The binder covers a patch of loops and short helical stretches on a metallophosphoesterase family protein from Aeoliella straminimaris. This surface mixes aromatic and aliphatic side chains with polar and charged ones.

Target sequence: MSDTHDQLDRTLRAISVFQRCEAEVLVHCGDITTGAIIQACSAIPCHFVFGNHDSDVVPELLQAAEQCDANCLEWGGTFEVNNTVIGVTHGHLRSDVRSVVARSPHWLLTGHFHEGADWMEGRIHRICPGALHRAEIFTVATINLVTNAVEFHQVD

Starting binder, a helical minibinder of 85 residues: GLENMTIKELARNGSSTKEQKQLFLQIAHPAQRAGEKYRGNSKKLQKELKRILNKYKDEIKEAGFSPRLKKALLVAFDKIAKAAQ

Computed backbone of the complex, before any changes:
């Protein structure tokens, strides 16, 4: 999920979608703005990055991550699920994208543009899950890492 | 003066746009954490501070940081280095 901008009710509905899909890992691609969003997302093992609108609340978000045992990747990073390397950055700065791409991820998850998208960029499968704030349609994405299936879910 | 301002105050005081303030803070927060991590190790801290600035040099140029905002960023880095001694 991405770009929640303190839309806690919509975020909770998105988490319910993930739980019905039996998601094992949650990724928040940035523009979180409050620790309450991190706390809600931590119902599922959670990784998150900062977006451009998080810059003045970084200490709050770091504190929430520590309290909730959420994995903060700061402005971008990678993690592994069953030998699959997943890269995450918000996408607002080219240098953060380049730093993550340099780690050769299989998947690159980004936010910022508030529109769901799924495409290949070289060997990297790129996903933007969409936004839960200021979008025509609010969406999240689920990825099955065994089948490589990607689904977008509308959240009201 | 600038030496008496917090990192947030330096960002706010020197920035003409929201985007400049956001980029300033995105640079300053990793620098602050580096100061905490390398407390008592001035060599490693200076190397990491240089790496952080180098990473974002093109974005700083494109964002149009004024001489005043660039000075404020250097003041923030000096404060971080002093606190880590």

All structures and outcomes here are computed, and none has been tested experimentally. Each variant changes the template, meaning the best binder so far, and is compared with it.

## Variant 1: Y56F and E59R

With Y56F and E59R in place, predicted binding falls sharply, and no reliable pose emerges. In the template's third helix, Tyr56 rests against target Leu93, Ser95 and Asp96 and hydrogen-bonds to Asp96. Binder Glu59 touches Leu93 and hydrogen-bonds to Ser95. Phenylalanine lacks the hydroxyl and arginine reverses the charge, so either could disrupt this network.

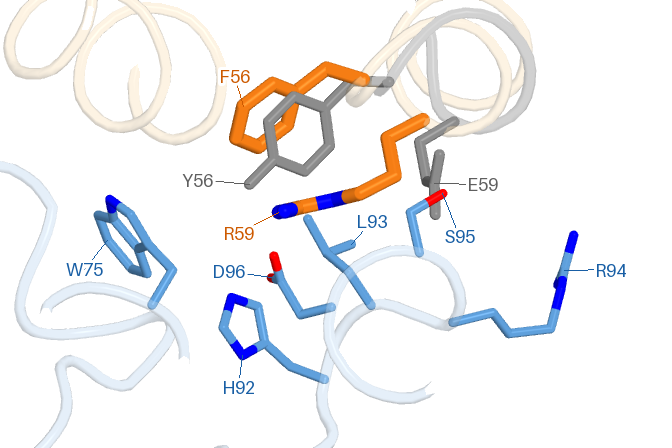
Y56F and E59R overlaid on the template pose near target Leu93, Ser95 and Asp96, with old side chains gray, new ones orange and target residues blue. Each close-up shows one of several predicted models, with close polar atoms joined by dashes; the discussion ignores those that don't recur across predictions.

## Variant 2: Q26N and E59D

The Q26N/E59D variant's predicted affinity sinks far below the template's. Both side chains lose one carbon. In helix 2, Asn26 keeps the glutamine's contact with target Trp75 and its hydrogen bonds to His92 and Asp96. Asp59 still bonds to target Ser95 but loses that residue's backbone and the contact with Leu93. Reach may matter here, though the two changes cannot be separated.

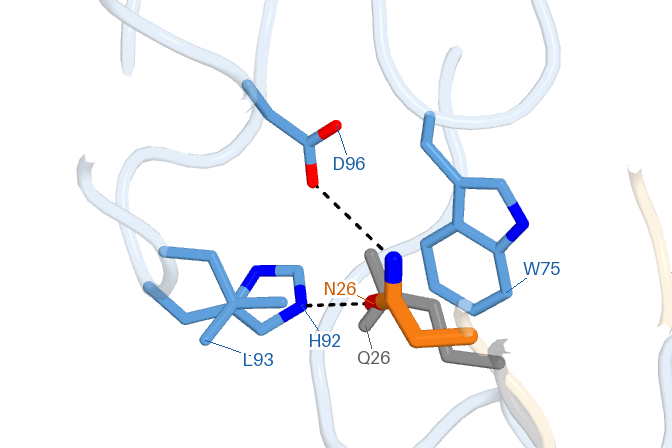
Q26N beside target Trp75, His92, Leu93 and Asp96.

## Variant 3: K8L and D58L

K8L and D58L produce essentially unaltered binding in the prediction, so the template stays. Lys8, in helix 1, hydrogen-bonds to the backbone of target Asp56, while Asp58, in helix 3, only grazes target Arg98. Neither leucine holds a contact, suggesting that both original interactions are dispensable.

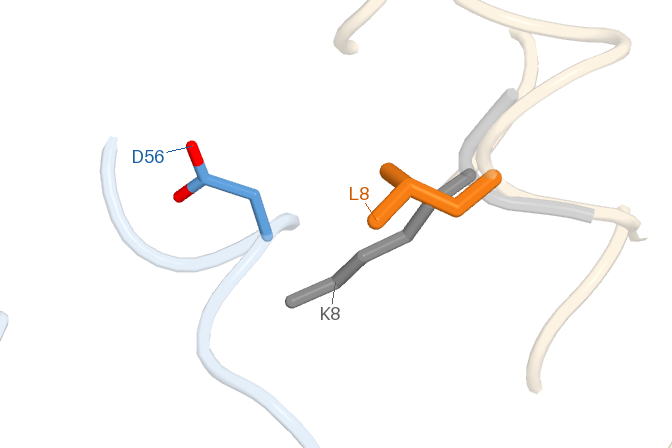
K8L near target Asp56.

## Variant 4: L23M and H29F

The L23M/H29F variant's affinity is estimated to be lower than the template's. In helix 2, Met23 settles against target Leu93, which Leu23 hardly reaches. Phe29 keeps the histidine's contacts with target Val58 and Pro59, but its ring cannot hydrogen-bond to the Ser55 backbone. That loss may contribute, although methionine could also be responsible.

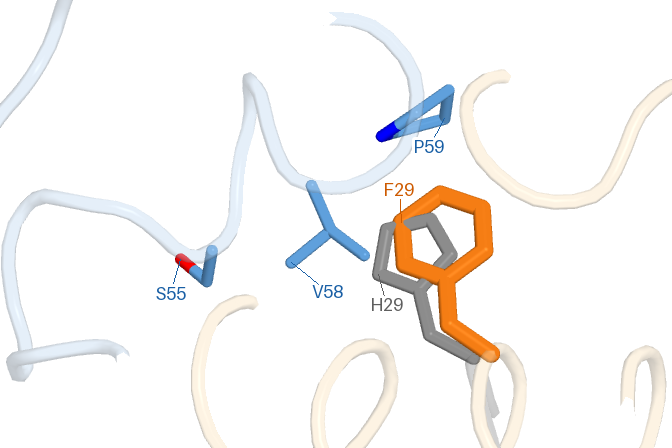
H29F beside target Ser55, Val58 and Pro59.

## Variant 5: R33F

R33F brings a predicted loss of affinity. Arg33, in helix 2, forms a salt bridge with target Glu74 and lies against Leu62. Phe33 finds no lasting contact, and binder His29 also loses touch with target Pro59. On this template, the ring apparently offers nothing to replace the charge pair.

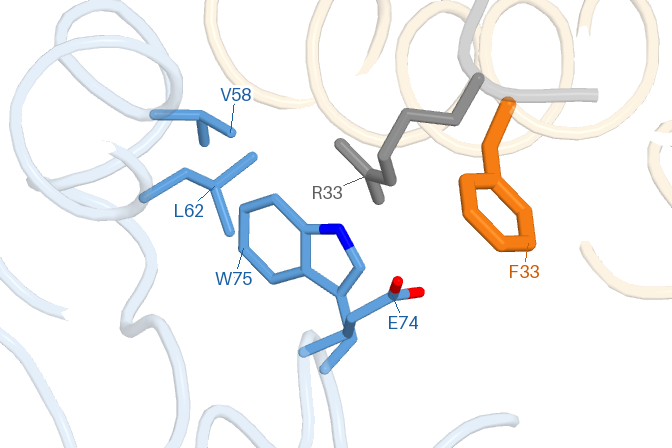
R33F near target Val58, Leu62, Glu74 and Trp75.

## Variant 6: P30E

The P30E variant should bind more tightly, and it becomes the template. Pro30 only brushes target Trp75, whereas Glu30 lies against it, despite sitting near the like charge of target Asp96. Binder Leu23 now reaches target Leu93, and binder His29 trades Ser55 and Pro59 for Glu74 and Trp75. Removing proline, which cannot donate a backbone hydrogen bond, may let helix 2 settle better.

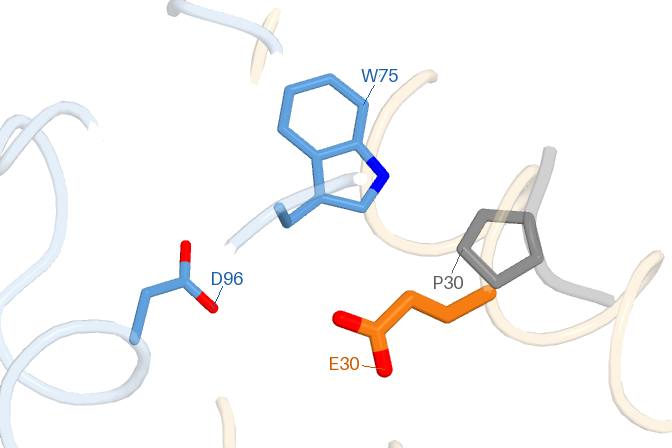
P30E beside target Trp75 and Asp96.

## Variant 7: K8H and L23I

With K8H and L23I in place, modelled binding stays level, and neither is kept. His8 touches target Asp56 instead of bonding to its backbone, and Ile23 meets target Leu93 as leucine does. Both positions seem to tolerate some variation.

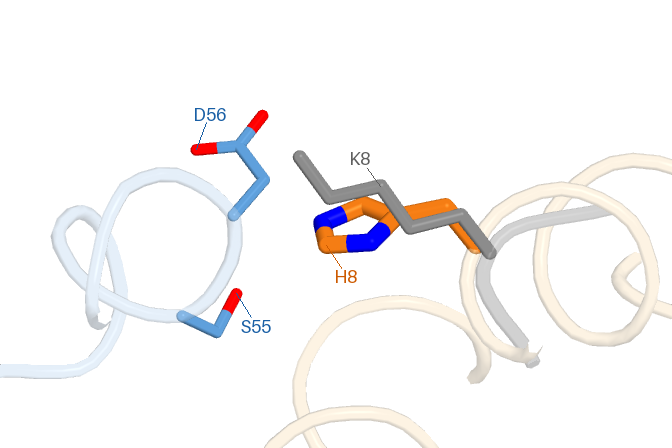
K8H near target Ser55 and Asp56.

## Variant 8: L25M and E62D

The L25M/E62D variant's affinity probably drops below the template's in this prediction. Leu25, in helix 2, covers target Ser55 and Asp56, while methionine keeps only Ser55. In helix 3, the shorter Asp62 loses the glutamate's salt bridge to target Arg94. This variant alone cannot show which loss matters.

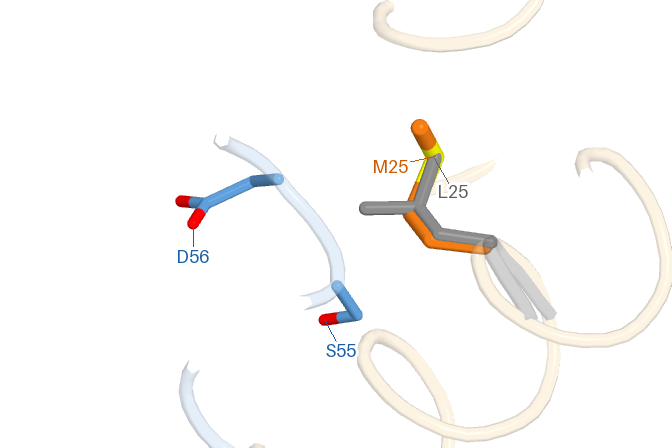
L25M beside target Ser55 and Asp56.

## Variant 9: Q26F and E59V

Q26F and E59V produce much weaker predicted binding, with no dependable pose. In the template, Gln26 hydrogen-bonds to target His92 and Asp96, and Glu59 to Ser95 and the Arg94 backbone. Neither hydrophobic replacement can make those side-chain bonds, which plausibly leaves the target's polar groups without partners.

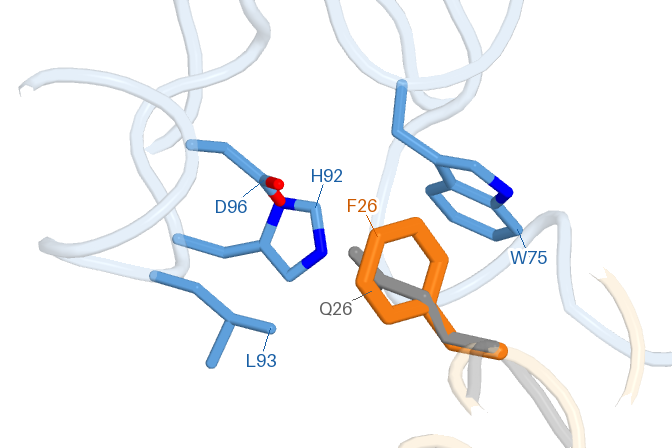
Q26F overlaid on the template pose near target Trp75, His92, Leu93 and Asp96.

## Variant 10: R33F and K43E

The R33F/K43E variant's affinity is estimated to be higher, making it the new template. Phe33 gives up the salt bridge but now nestles against target Phe50, Val58, Leu62 and Glu74, a largely hydrophobic site suited to a ring. Binder His29 regains its bond to the target Ser55 backbone. Position 43, in helix 3, has no lasting target contact with either residue.

The same R33F change is unfavorable in variant 5. Replacing Pro30 may have helped the ring reach this site, but an indirect effect of K43E cannot be excluded.

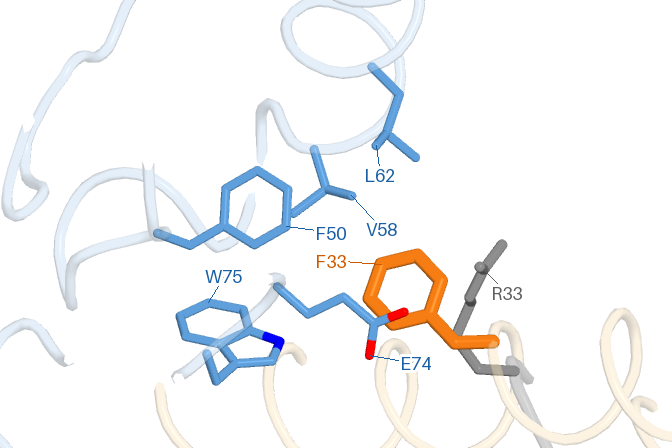
R33F among target Phe50, Val58, Leu62, Glu74 and Trp75.

## Variant 11: K8S and Y56R

K8S with Y56R gives a large predicted loss of affinity and no trustworthy pose. Serine replaces the lysine that reaches target Asp56, and arginine replaces the ring lying on target Leu93, Ser95 and Asp96. Since position 8 tolerates other changes, losing Tyr56 is the likelier cause.

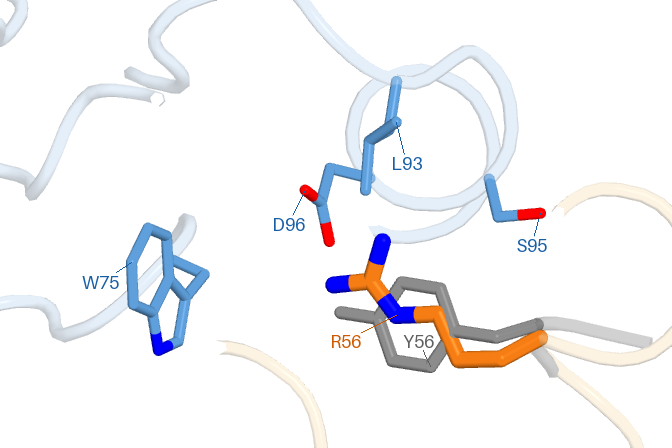
Y56R overlaid on the template pose near target Trp75, Leu93, Ser95 and Asp96.

## Variant 12: E62D

The E62D variant should bind about as well as the template, which is retained. The salt bridge to target Arg94 disappears again, apparently at little cost. This points toward L25M as the problem in variant 8, although the templates differ.

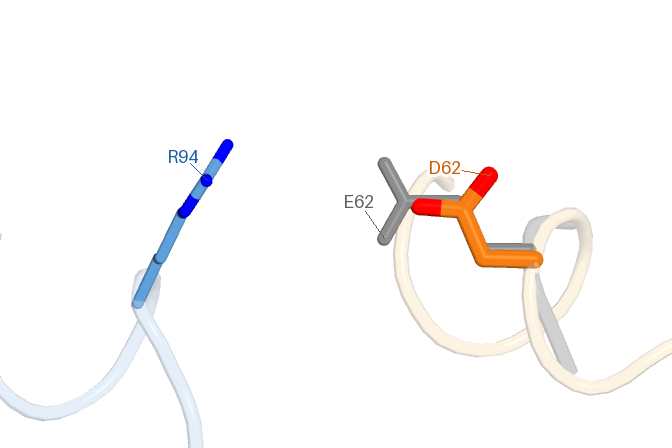
E62D near target Arg94.

## Variant 13: Y56N and E62Q

With Y56N and E62Q in place, computed binding falls steeply, and the pose becomes uncertain. Gln62 cannot form the salt bridge to target Arg94, but that bridge looks expendable. More likely, asparagine is too small to cover target Leu93 and Ser95 and bond to Asp96 as Tyr56 does.

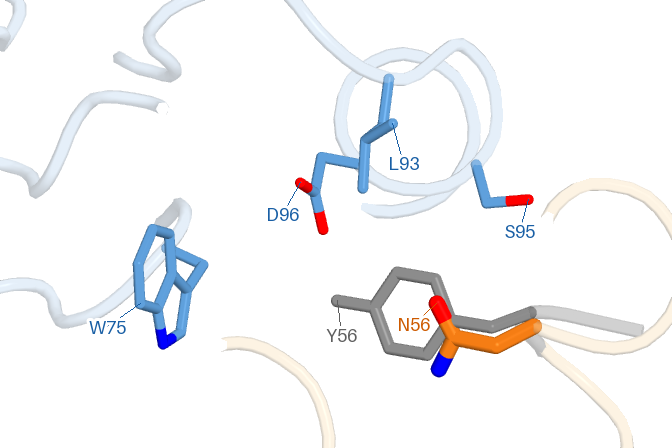
Y56N overlaid on the template pose near target Trp75, Leu93, Ser95 and Asp96.

## Variant 14: E30I and F33L

The E30I/F33L variant's predicted affinity stays about level, and the template stands. Ile30 rests on target Trp75 and removes the negative charge near Asp96. Leu33 keeps only target Glu74, losing Phe50, Val58 and Leu62. A gain at one position may offset a loss at the other.

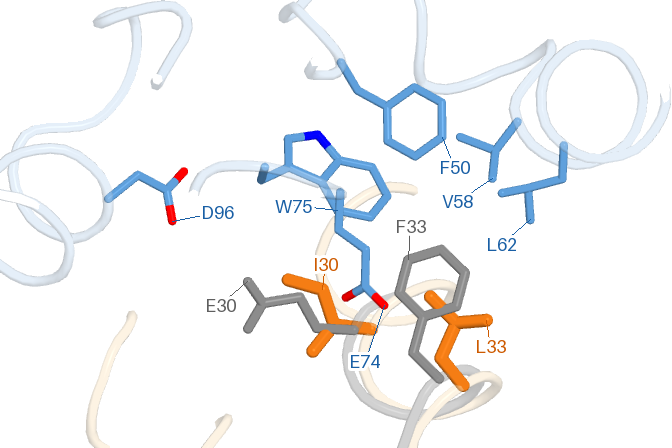
E30I and F33L near target Phe50, Val58, Leu62, Glu74, Trp75 and Asp96.

## Variant 15: H29W and E30V

H29W and E30V produce tighter predicted binding, and both enter the template. Trp29 keeps the histidine's bond to the target Ser55 backbone and its contact with Val58, while adding Pro59 and Trp75. Unlike phenylalanine, tryptophan combines a broad ring with a hydrogen-bond donor. Val30 meets target Trp75 without bringing a charge near Asp96. Either change, or both, could explain the gain.

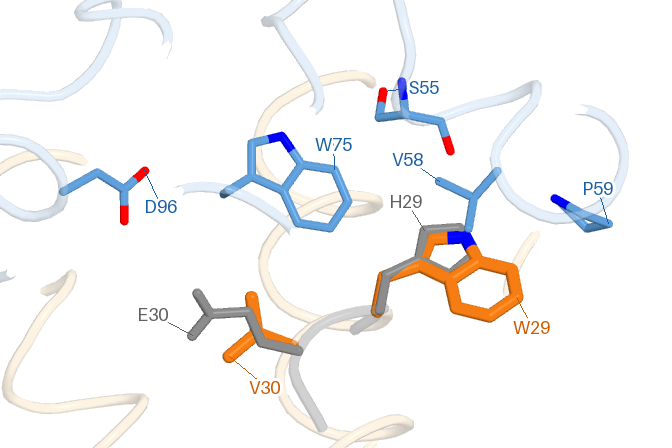
H29W and E30V beside target Ser55, Val58, Pro59, Trp75 and Asp96.

## Variant 16: F33A and E59K

The F33A/E59K variant's affinity is estimated to be far lower, and no convincing pose is found. Alanine removes the ring contacting target Phe50, Leu62, Glu74 and Trp75. Lysine puts a positive charge where Glu59 accepts hydrogen bonds from target Arg94 and Ser95. Both are plausible causes.

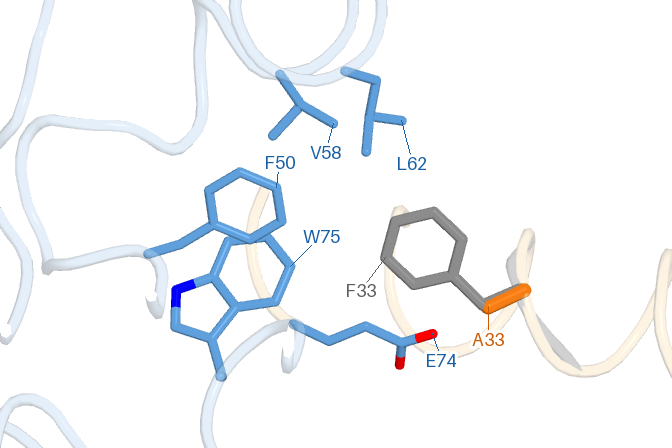
F33A overlaid on the template pose near target Phe50, Val58, Leu62, Glu74 and Trp75.

## What the target favors

The best design is variant 15, which differs from the start by H29W, P30V, R33F and K43E. Its interface is modelled with confidence, and its predicted binding is far stronger than the starting binder's.

Final sequence: GLENMTIKELARNGSSTKEQKQLFLQIAWVAQFAGEKYRGNSEKLQKELKRILNKYKDEIKEAGFSPRLKKALLVAFDKIAKAAQ

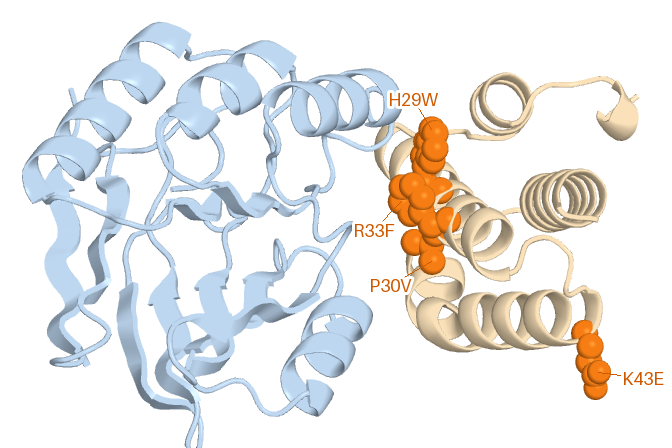
The final complex, with the target pale blue, the binder pale orange and side chains that differ from the start as orange spheres.

The predictions favor keeping a polar core of binder Gln26, Tyr56 and Glu59 against the target stretch from His92 to Asp96, where binder Lys55 adds a salt bridge. Every variant that alters one of those three fares much worse, though always with a second change present.

Beside that core, they favor hydrophobic coverage from helix 2: leucine at 25 over target Ser55 and Asp56, a large ring with a hydrogen-bond donor at 29, and valine at 30 against target Trp75. Phenylalanine at 33 suits the site around target Phe50 and Leu62, but is favored only in designs that lack Pro30 and carry K43E.

Binder positions 8, 58 and 62 look more forgiving, and 23 accepts leucine or isoleucine. The things to avoid are proline at 30, replacing Tyr56, and shortening the side chains at 26 and 59 or stripping their hydrogen-bonding groups, along with a positive charge at 59.